# Designing a minibinder against a Trichomonascus ciferrii glutathione transferase

An arginine stands out at this site on the glutathione transferase from Trichomonascus ciferrii, putting a positive charge beside a helical surface rich in isoleucine. The binder is an 82-residue miniprotein with three helices. All structures here, and every verdict on whether an edit helps binding, come from computation rather than measurement.

Target sequence: MTVTLHWMNASAAHRVLWLLLELNVPYELKIHMRNPKTYLAPDELRRVHPLGKVPVVEDDGETLIESGYIVDHLISKYGKDTELAPKNEDERKKVQVSLHHAMSLLPAEVMLLTTQKIRSESPFIAKPITNIIANRIDSGFVRQDLVKQFDYLENMLKENGTGFFVGDHLSGADIIYIFPIENVLATPYFEKDRYPLLRKWLKTMHERPALKNSYDLVPDEDPSPKL

Starting binder: GRRRRRREEKIKKLLKEIFKFIKKLIKRNFPFFKALVNALDEIIKEIDDEDFDDDEEFYKKMKEKVDKKLDDVEDEFLKAFS

Predicted starting complex, target first:
Amino acid sequence: MTVTLHWMNASAAHRVLWLLLELNVPYELKIHMRNPKTYLAPDELRRVHPLGKVPVVEDDGETLIESGYIVDHLISKYGKDTELAPKNEDERKKVQVSLHHAMSLLPAEVMLLTTQKIRSESPFIAKPITNIIANRIDSGFVRQDLVKQFDYLENMLKENGTGFFVGDHLSGADIIYIFPIENVLATPYFEKDRYPLLRKWLKTMHERPALKNSYDLVPDEDPSPKL
Amino acid sequence: GRRRRRREEKIKKLLKEIFKFIKKLIKRNFPFFKALVNALDEIIKEIDDEDFDDDEEFYKKMKEKVDKKLDDVEDEFLKAFS
Repeated sequence: MTVTLHWMNASAAHRVLWLLLELNVPYELKIHMRNPKTYLAPDELRRVHPLGKVPVVEDDGETLIESGYIVDHLISKYGKDTELAPKNEDERKKVQVSLHHAMSLLPAEVMLLTTQKIRSESPFIAKPITNIIANRIDSGFVRQDLVKQFDYLENMLKENGTGFFVGDHLSGADIIYIFPIENVLATPYFEKDRYPLLRKWLKTMHERPALKNSYDLVPDEDPSPKL
Repeated sequence: GRRRRRREEKIKKLLKEIFKFIKKLIKRNFPFFKALVNALDEIIKEIDDEDFDDDEEFYKKMKEKVDKKLDDVEDEFLKAFS
């Protein structure tokens, strides 16, 4: 039975494609593109699942949603003989925590991306004022949570000491965290010398053949890190 | 003069449009963040109430207004997480 991944540009689905390549299992890739005018997900996704979101995975007649569950499902079912398998109960628990924790990064991340859009879309004559709004949102709301989150993630890498989030090998934690970490570090919000372990980790993940090759499978999604 | 008034109205119109854009982004991405949306609405309504002699004074007054409104929003935000 072939796993089917429903992928969409500018979405969290790409880390699942990366995972499928790391697992080296047969898969089918269904490419969906956002409406170029509205930037909304195409209506065809509602025929795949009523919520019309990605990632969606079809496996053995079941339609699976939620990135954390999808990653856990694929590793549990197809990853037993791969480096992605947890080596013991401690690793398994830490991966499970990471799969659930990654969602908590979303509110501050989306707010940061919003202020970045305010900065980029504001006409020059308005920037003296709109930059104040963006700066105040960043300093008052984004900084309070995002700094705590990234300090926590940096410390996870420091305490583990192996270059991976859990264990001395690739795990579901690396898979789930790449999307929020990459999106934040792609902005100038944090100085380039802050979070050196996260930045090194991100570079190392992008040097993996599976992640590199994954971008050849989709249109215009080559986010080679500029760290 | 008349030319100065037209430029001031053009600047006010542009700022209202960008504040409405920002409001839409906040509502779309953070529908639960009502305090910030309300602050932006108040700024939009109050732009026409500002008297000013030139661009420098306009920017000064708008910066002060924005800072004051956002101080109130930050206070409400901090209380919600205490």

In the starting model, binder helix 1 runs along the target from Ile125 to Val110, and the following loop and helix 2 reach Met111, Ile137 and Phe141. Helix 3 lies over the stretch from Pro128 to Phe141, where the binder's Asp67, Asp71 and Glu74 form salt bridges with that arginine, Arg136. Each step edits the binder and is compared with the current lead, the best design up to that point.

## Step 1: Ile11→Leu

Ile11, in helix 1, rests against the target's Ile125. With leucine there, predicted affinity rises, and this variant becomes the current lead.

Leu11 keeps the same partner, while the binder's Ile22 picks up the target's Ile133. Leucine favors helices more than β-branched isoleucine does, so it may help helix 1 settle against the target.

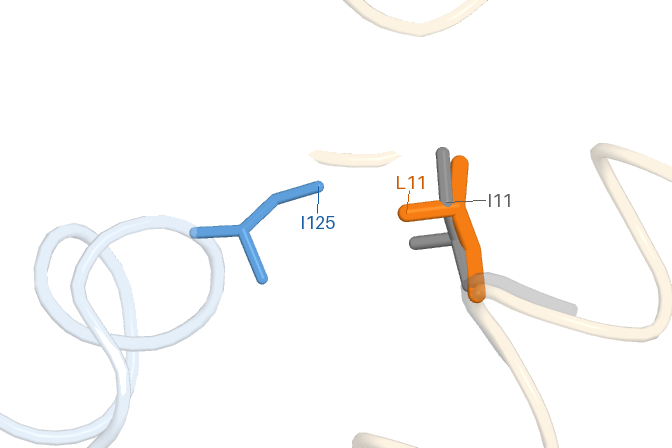
Ile11→Leu beside the target's Ile125, with the old side chain in gray, the new one in orange and target residues in blue. Each close-up shows one of several predicted models, with close polar atoms joined by dashes; only those that persist from model to model count as bonds in the text.

## Step 2: Phe30→Met

Phe30 sits in the loop after helix 1 and contacts the target's Val110 and Met111. Predicted affinity falls, so phenylalanine stays.

Met30 holds Met111 but trades Val110 for Thr114. Elsewhere, the binder's Ile18 gains Ala126 and its Phe21 loses Lys117. A flexible chain probably covers this hydrophobic patch less well than a broad, rigid ring.

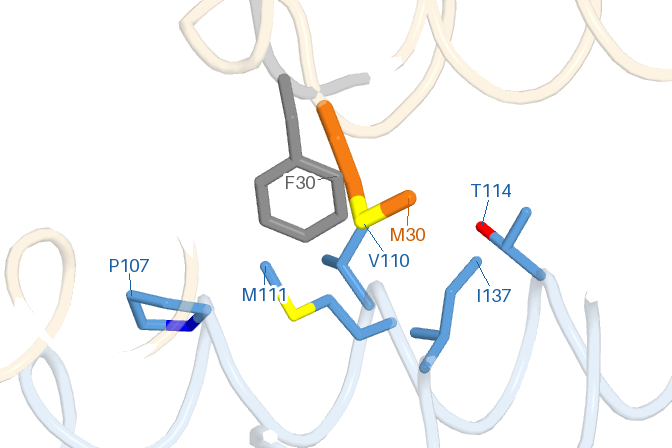
Phe30→Met with the target's Pro107, Val110, Met111, Thr114 and Ile137.

## Step 3: Lys63→Trp + Leu70→Glu

Both positions are in helix 3. Lys63 lies along the target's Pro128 and Ile132, and Leu70 meets Ile133 and Arg136. The pair brings a large fall in predicted affinity and is dropped.

The variant has no reliable modelled placement, so there are no new contacts to read. Glutamate could in principle pair with Arg136, but it also puts a charge against Ile133, while tryptophan may crowd its neighbors. This step cannot separate the two effects.

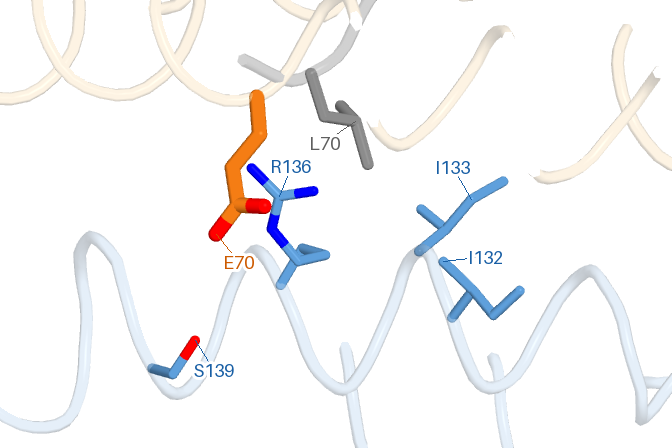
Leu70→Glu, with the variant laid onto the earlier design's pose, near the target's Ile132, Ile133, Arg136 and Ser139.

## Step 4: Ile22→Asn

From helix 1, Ile22 reaches the target's Ile118, Thr130 and Ile133. Predicted affinity falls sharply, and the current lead is unchanged.

Where this variant would sit on the target is uncertain. Asparagine is smaller and polar, and burying its amide among largely nonpolar neighbors likely costs hydration while leaving space unfilled.

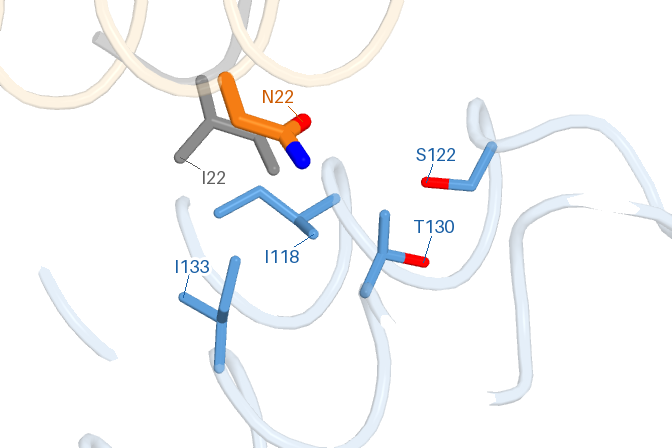
Ile22→Asn among the target's Ile118, Ser122, Thr130 and Ile133.

## Step 5: Leu70→Asn

Leu70, against the target's Ile133 and Arg136, now changes alone. The result is a steep fall in predicted affinity, so leucine is retained.

Again no trustworthy bound arrangement emerges. Both polar replacements tried here accompany large losses, which suggests that Ile133 and the hydrocarbon part of Arg136 need a nonpolar partner. Leu70→Glu could therefore account for step 3, leaving the effect of Lys63→Trp unknown.

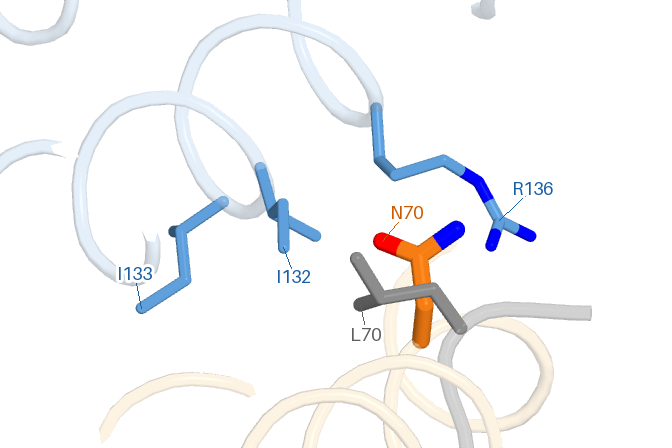
Leu70→Asn beside the target's Ile132, Ile133 and Arg136.

## Step 6: Leu14→Glu

In the current lead, Leu14 of helix 1 touches the target's Ile125. Predicted affinity rises, and Glu14 is carried forward alongside Leu11.

Glutamate still contacts Ile125. The binder's Ile18 gains Ser122, Phe19 gains Thr130 and Leu25 gains Leu227, though Ile22 loses Ile133. No new salt bridge explains the improvement. Possibly this position is exposed enough for glutamate's methylenes to meet Ile125 while its charge stays in water, offsetting the lysine-rich helix around it.

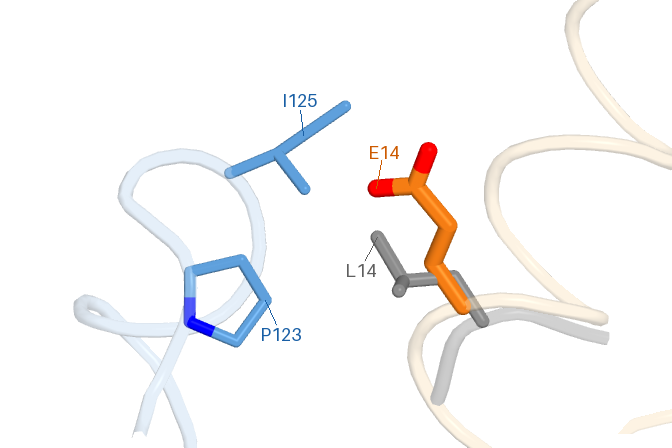
Leu14→Glu next to the target's Pro123 and Ile125.

## Step 7: Leu15→Phe

Leu15, also in helix 1, covers the target's Ala126 and Ile129. Predicted affinity holds about level, and the current lead keeps leucine.

Phe15 meets the same residues, while the binder's Phe19 loses Thr130, Leu25 loses Leu227 and Lys63 loses Pro128. The site seems to accept a larger hydrophobic group without rewarding it.

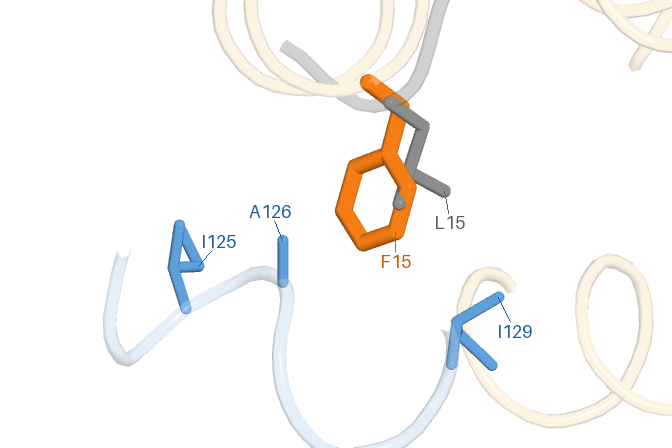
Leu15→Phe with the target's Ile125, Ala126 and Ile129.

## Step 8: Leu15→Val

The same leucine, over the target's Ala126 and Ile129, is now shortened. This time predicted affinity falls a long way, and the edit is discarded.

The model cannot place the variant with confidence. Since leucine and phenylalanine both serve, reach is the likely requirement: valine may stop short of the target, and its β-branching is less comfortable in a helix.

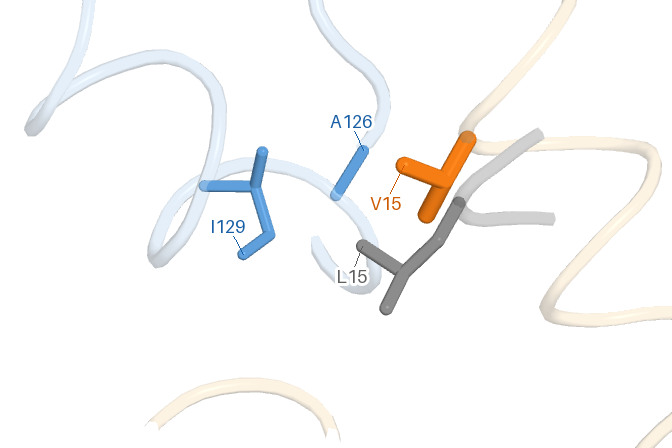
Leu15→Val facing the target's Ala126 and Ile129.

## Step 9: Phe21→Glu

Phe21 in helix 1 leans on the target's Lys117 and Glu121. Little changes in predicted affinity, so the current lead stands.

Glu21 leaves both partners and touches Leu227, forming no salt bridge with Lys117. The binder's Lys63 gains Ile129, while Ile18 loses Ser122 and Leu25 loses Leu227. Position 21 appears to lie at the rim, where a charge can remain solvated and phenylalanine contributes little.

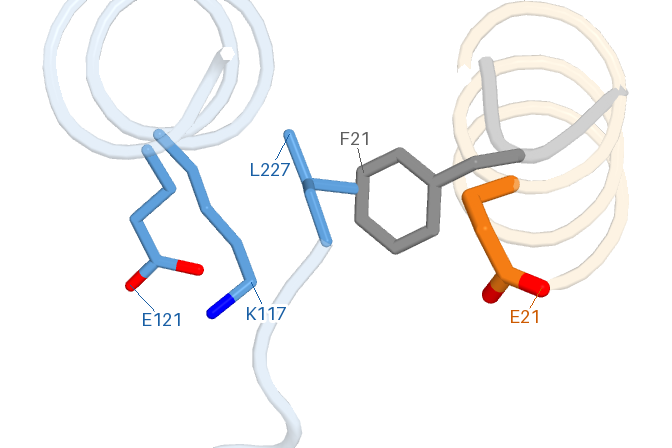
Phe21→Glu near the target's Lys117, Glu121 and Leu227.

## Step 10: Leu25→Trp + Phe77→Trp

Leu25 in helix 1 contacts the target's Thr114, Lys117 and Leu227, and Phe77 in helix 3 lies against Phe141. Together the edits make predicted affinity fall, and neither is kept.

Trp25 hydrogen-bonds to Thr114 and retains Lys117, and Trp77 stays on Phe141. The binder's Phe30 gains Pro107, but Asn29 loses Val110 and its own hydrogen bond to Thr114, and Ile22 loses Thr130. The added bulk may displace neighbors that already fit, though neither tryptophan can be blamed individually.

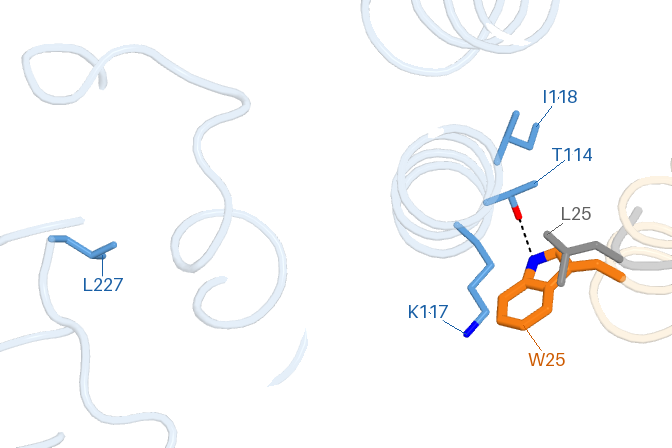
Leu25→Trp with the target's Thr114, Lys117, Ile118 and Leu227.

## Step 11: Arg28→Lys

Arg28, late in helix 1, only grazes the target's Thr38, Leu40 and Leu227. Predicted affinity is essentially unchanged, and arginine remains.

Lys28 brushes Thr38, Tyr39 and Leu227, and the binder's Leu25 loses Leu227. Exchanging one long, positive side chain for another probably matters little at so loose a contact.

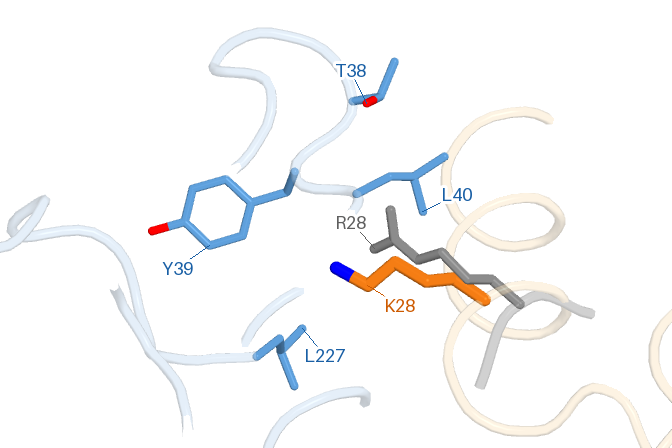
Arg28→Lys near the target's Thr38, Tyr39, Leu40 and Leu227.

## Step 12: Arg28→Lys + Leu78→Lys

Arg28, with its faint contacts to the target's Thr38, Leu40 and Leu227, changes together with Leu78, a helix 3 residue with no persistent target partner. Predicted affinity again stays about the same, and the pair is not adopted.

Lys28 now just skims Leu40, Lys78 remains off the interface, and Leu25 again loses Leu227. Read alongside step 11, this suggests that lysine at position 78 makes little difference.

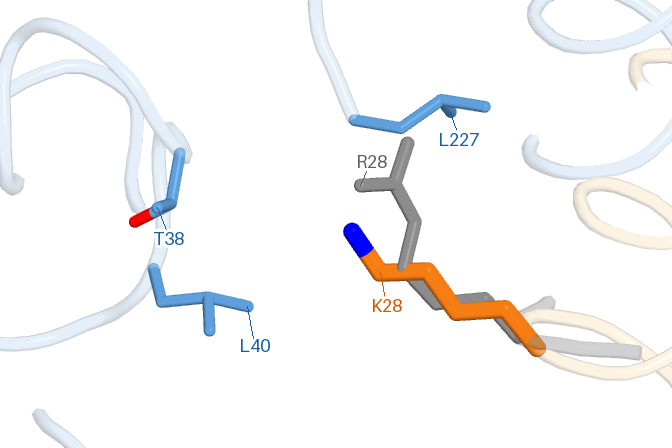
Arg28→Lys beside the target's Thr38, Leu40 and Leu227.

## Step 13: Tyr59→Phe

Tyr59 in helix 3 hydrogen-bonds to the backbone of the target's Ile125 and rests on Pro128 and Ile129. Without its hydroxyl, predicted affinity falls, so tyrosine stays.

Phe59 touches Ile125 and Ile129 but loses the hydrogen bond and Pro128. In helix 1, Glu14 loses Ile125, Leu15 loses Ala126 and Phe19 loses Thr130. The hydroxyl plausibly fixes the alignment of this whole end of the interface.

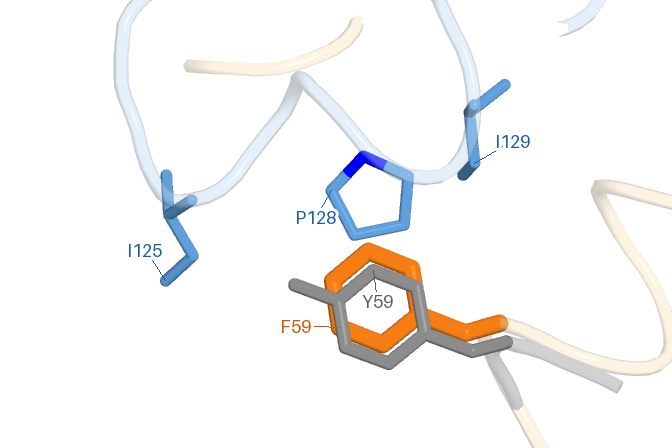
Tyr59→Phe with the target's Ile125, Pro128 and Ile129.

## Step 14: Ile22→Val

In the current lead, Ile22 contacts the target's Ile118 and Thr130. Trimming it by one carbon produces a large fall in predicted affinity, and isoleucine is kept.

Val22 reaches only Ile118. The binder's Ile18 loses Ser122 and Phe19 loses Thr130, although Lys63 gains Ile129. Together with the asparagine result, this suggests that the position must be fully filled, and that nonpolar character alone is not enough.

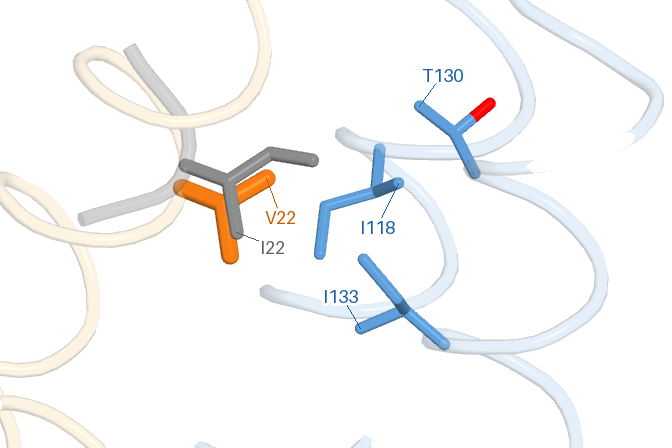
Ile22→Val among the target's Ile118, Thr130 and Ile133.

## Step 15: Phe21→Trp + Ala35→Lys

Phe21 lies against the target's Lys117 and Glu121, while Ala35 in helix 2 has no lasting target contact. Predicted affinity rises, and both edits enter the current lead.

Trp21 keeps both partners and adds Ile118, and Lys35 stays clear of the target. The binder's Ile18 moves from Ser122 and Thr130 to Ala126, Ile22 regains Ile133, Ile26 gains Met111 and Leu11 loses Ile125. A rim position that tolerates glutamate could still benefit from a ring long enough to reach Ile118. However, neither edit is tested alone, so the gain belongs to the pair.

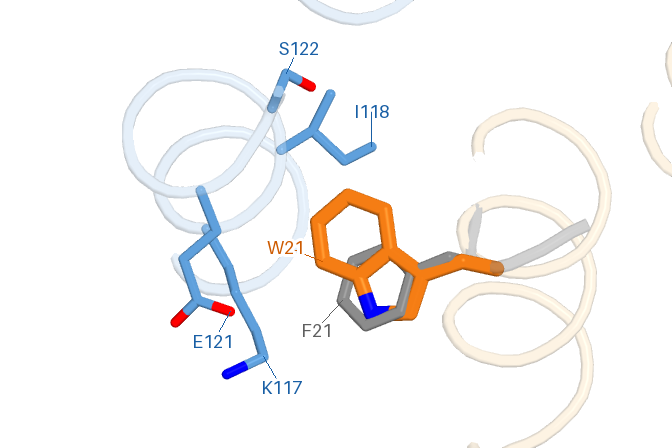
Phe21→Trp with the target's Lys117, Ile118, Glu121 and Ser122.

## The resulting design

The best design overall carries Ile11→Leu + Leu14→Glu + Phe21→Trp + Ala35→Lys. Its predicted affinity is far above that of the starting binder, and its interface is modelled with confidence.

Final binder: GRRRRRREEKLKKELKEIFKWIKKLIKRNFPFFKKLVNALDEIIKEIDDEDFDDDEEFYKKMKEKVDKKLDDVEDEFLKAFS

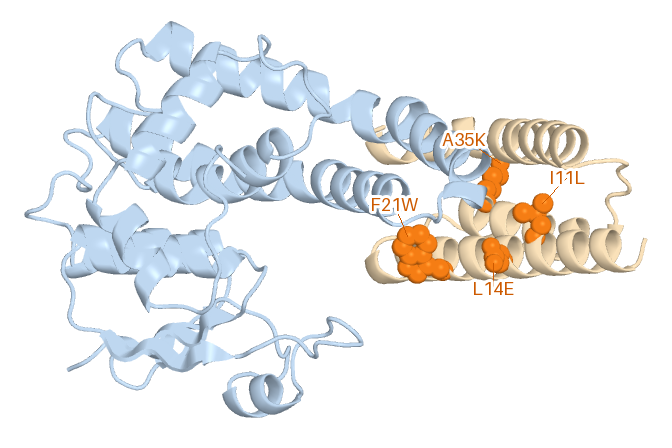
The whole final complex, with the target in pale blue, the binder in pale orange and side chains that differ from the start as orange spheres.

## What this target wants from a binder

The predictions favor well-fitted hydrophobic side chains in the core. Binder position 22 prefers isoleucine against the target's Ile118, Thr130 and Ile133. Position 15 needs the reach of leucine or phenylalanine over Ala126 and Ile129, and position 70 prefers leucine against Ile133 and Arg136. Phe30 suits the Val110 and Met111 patch, and Tyr59 supplies a hydroxyl for the Ile125 backbone. The binder's Asp67 and Asp71 still pair with Arg136 in the final model, although no step tests them.

The edges are more forgiving. The predictions favor leucine at 11, glutamate at 14, and tryptophan at 21 together with lysine at 35, while lysine is tolerated at 28 and 78. They argue against valine at 15 or 22, polar residues at 22 or 70, methionine at 30, removing the Tyr59 hydroxyl, and placing tryptophan at both 25 and 77.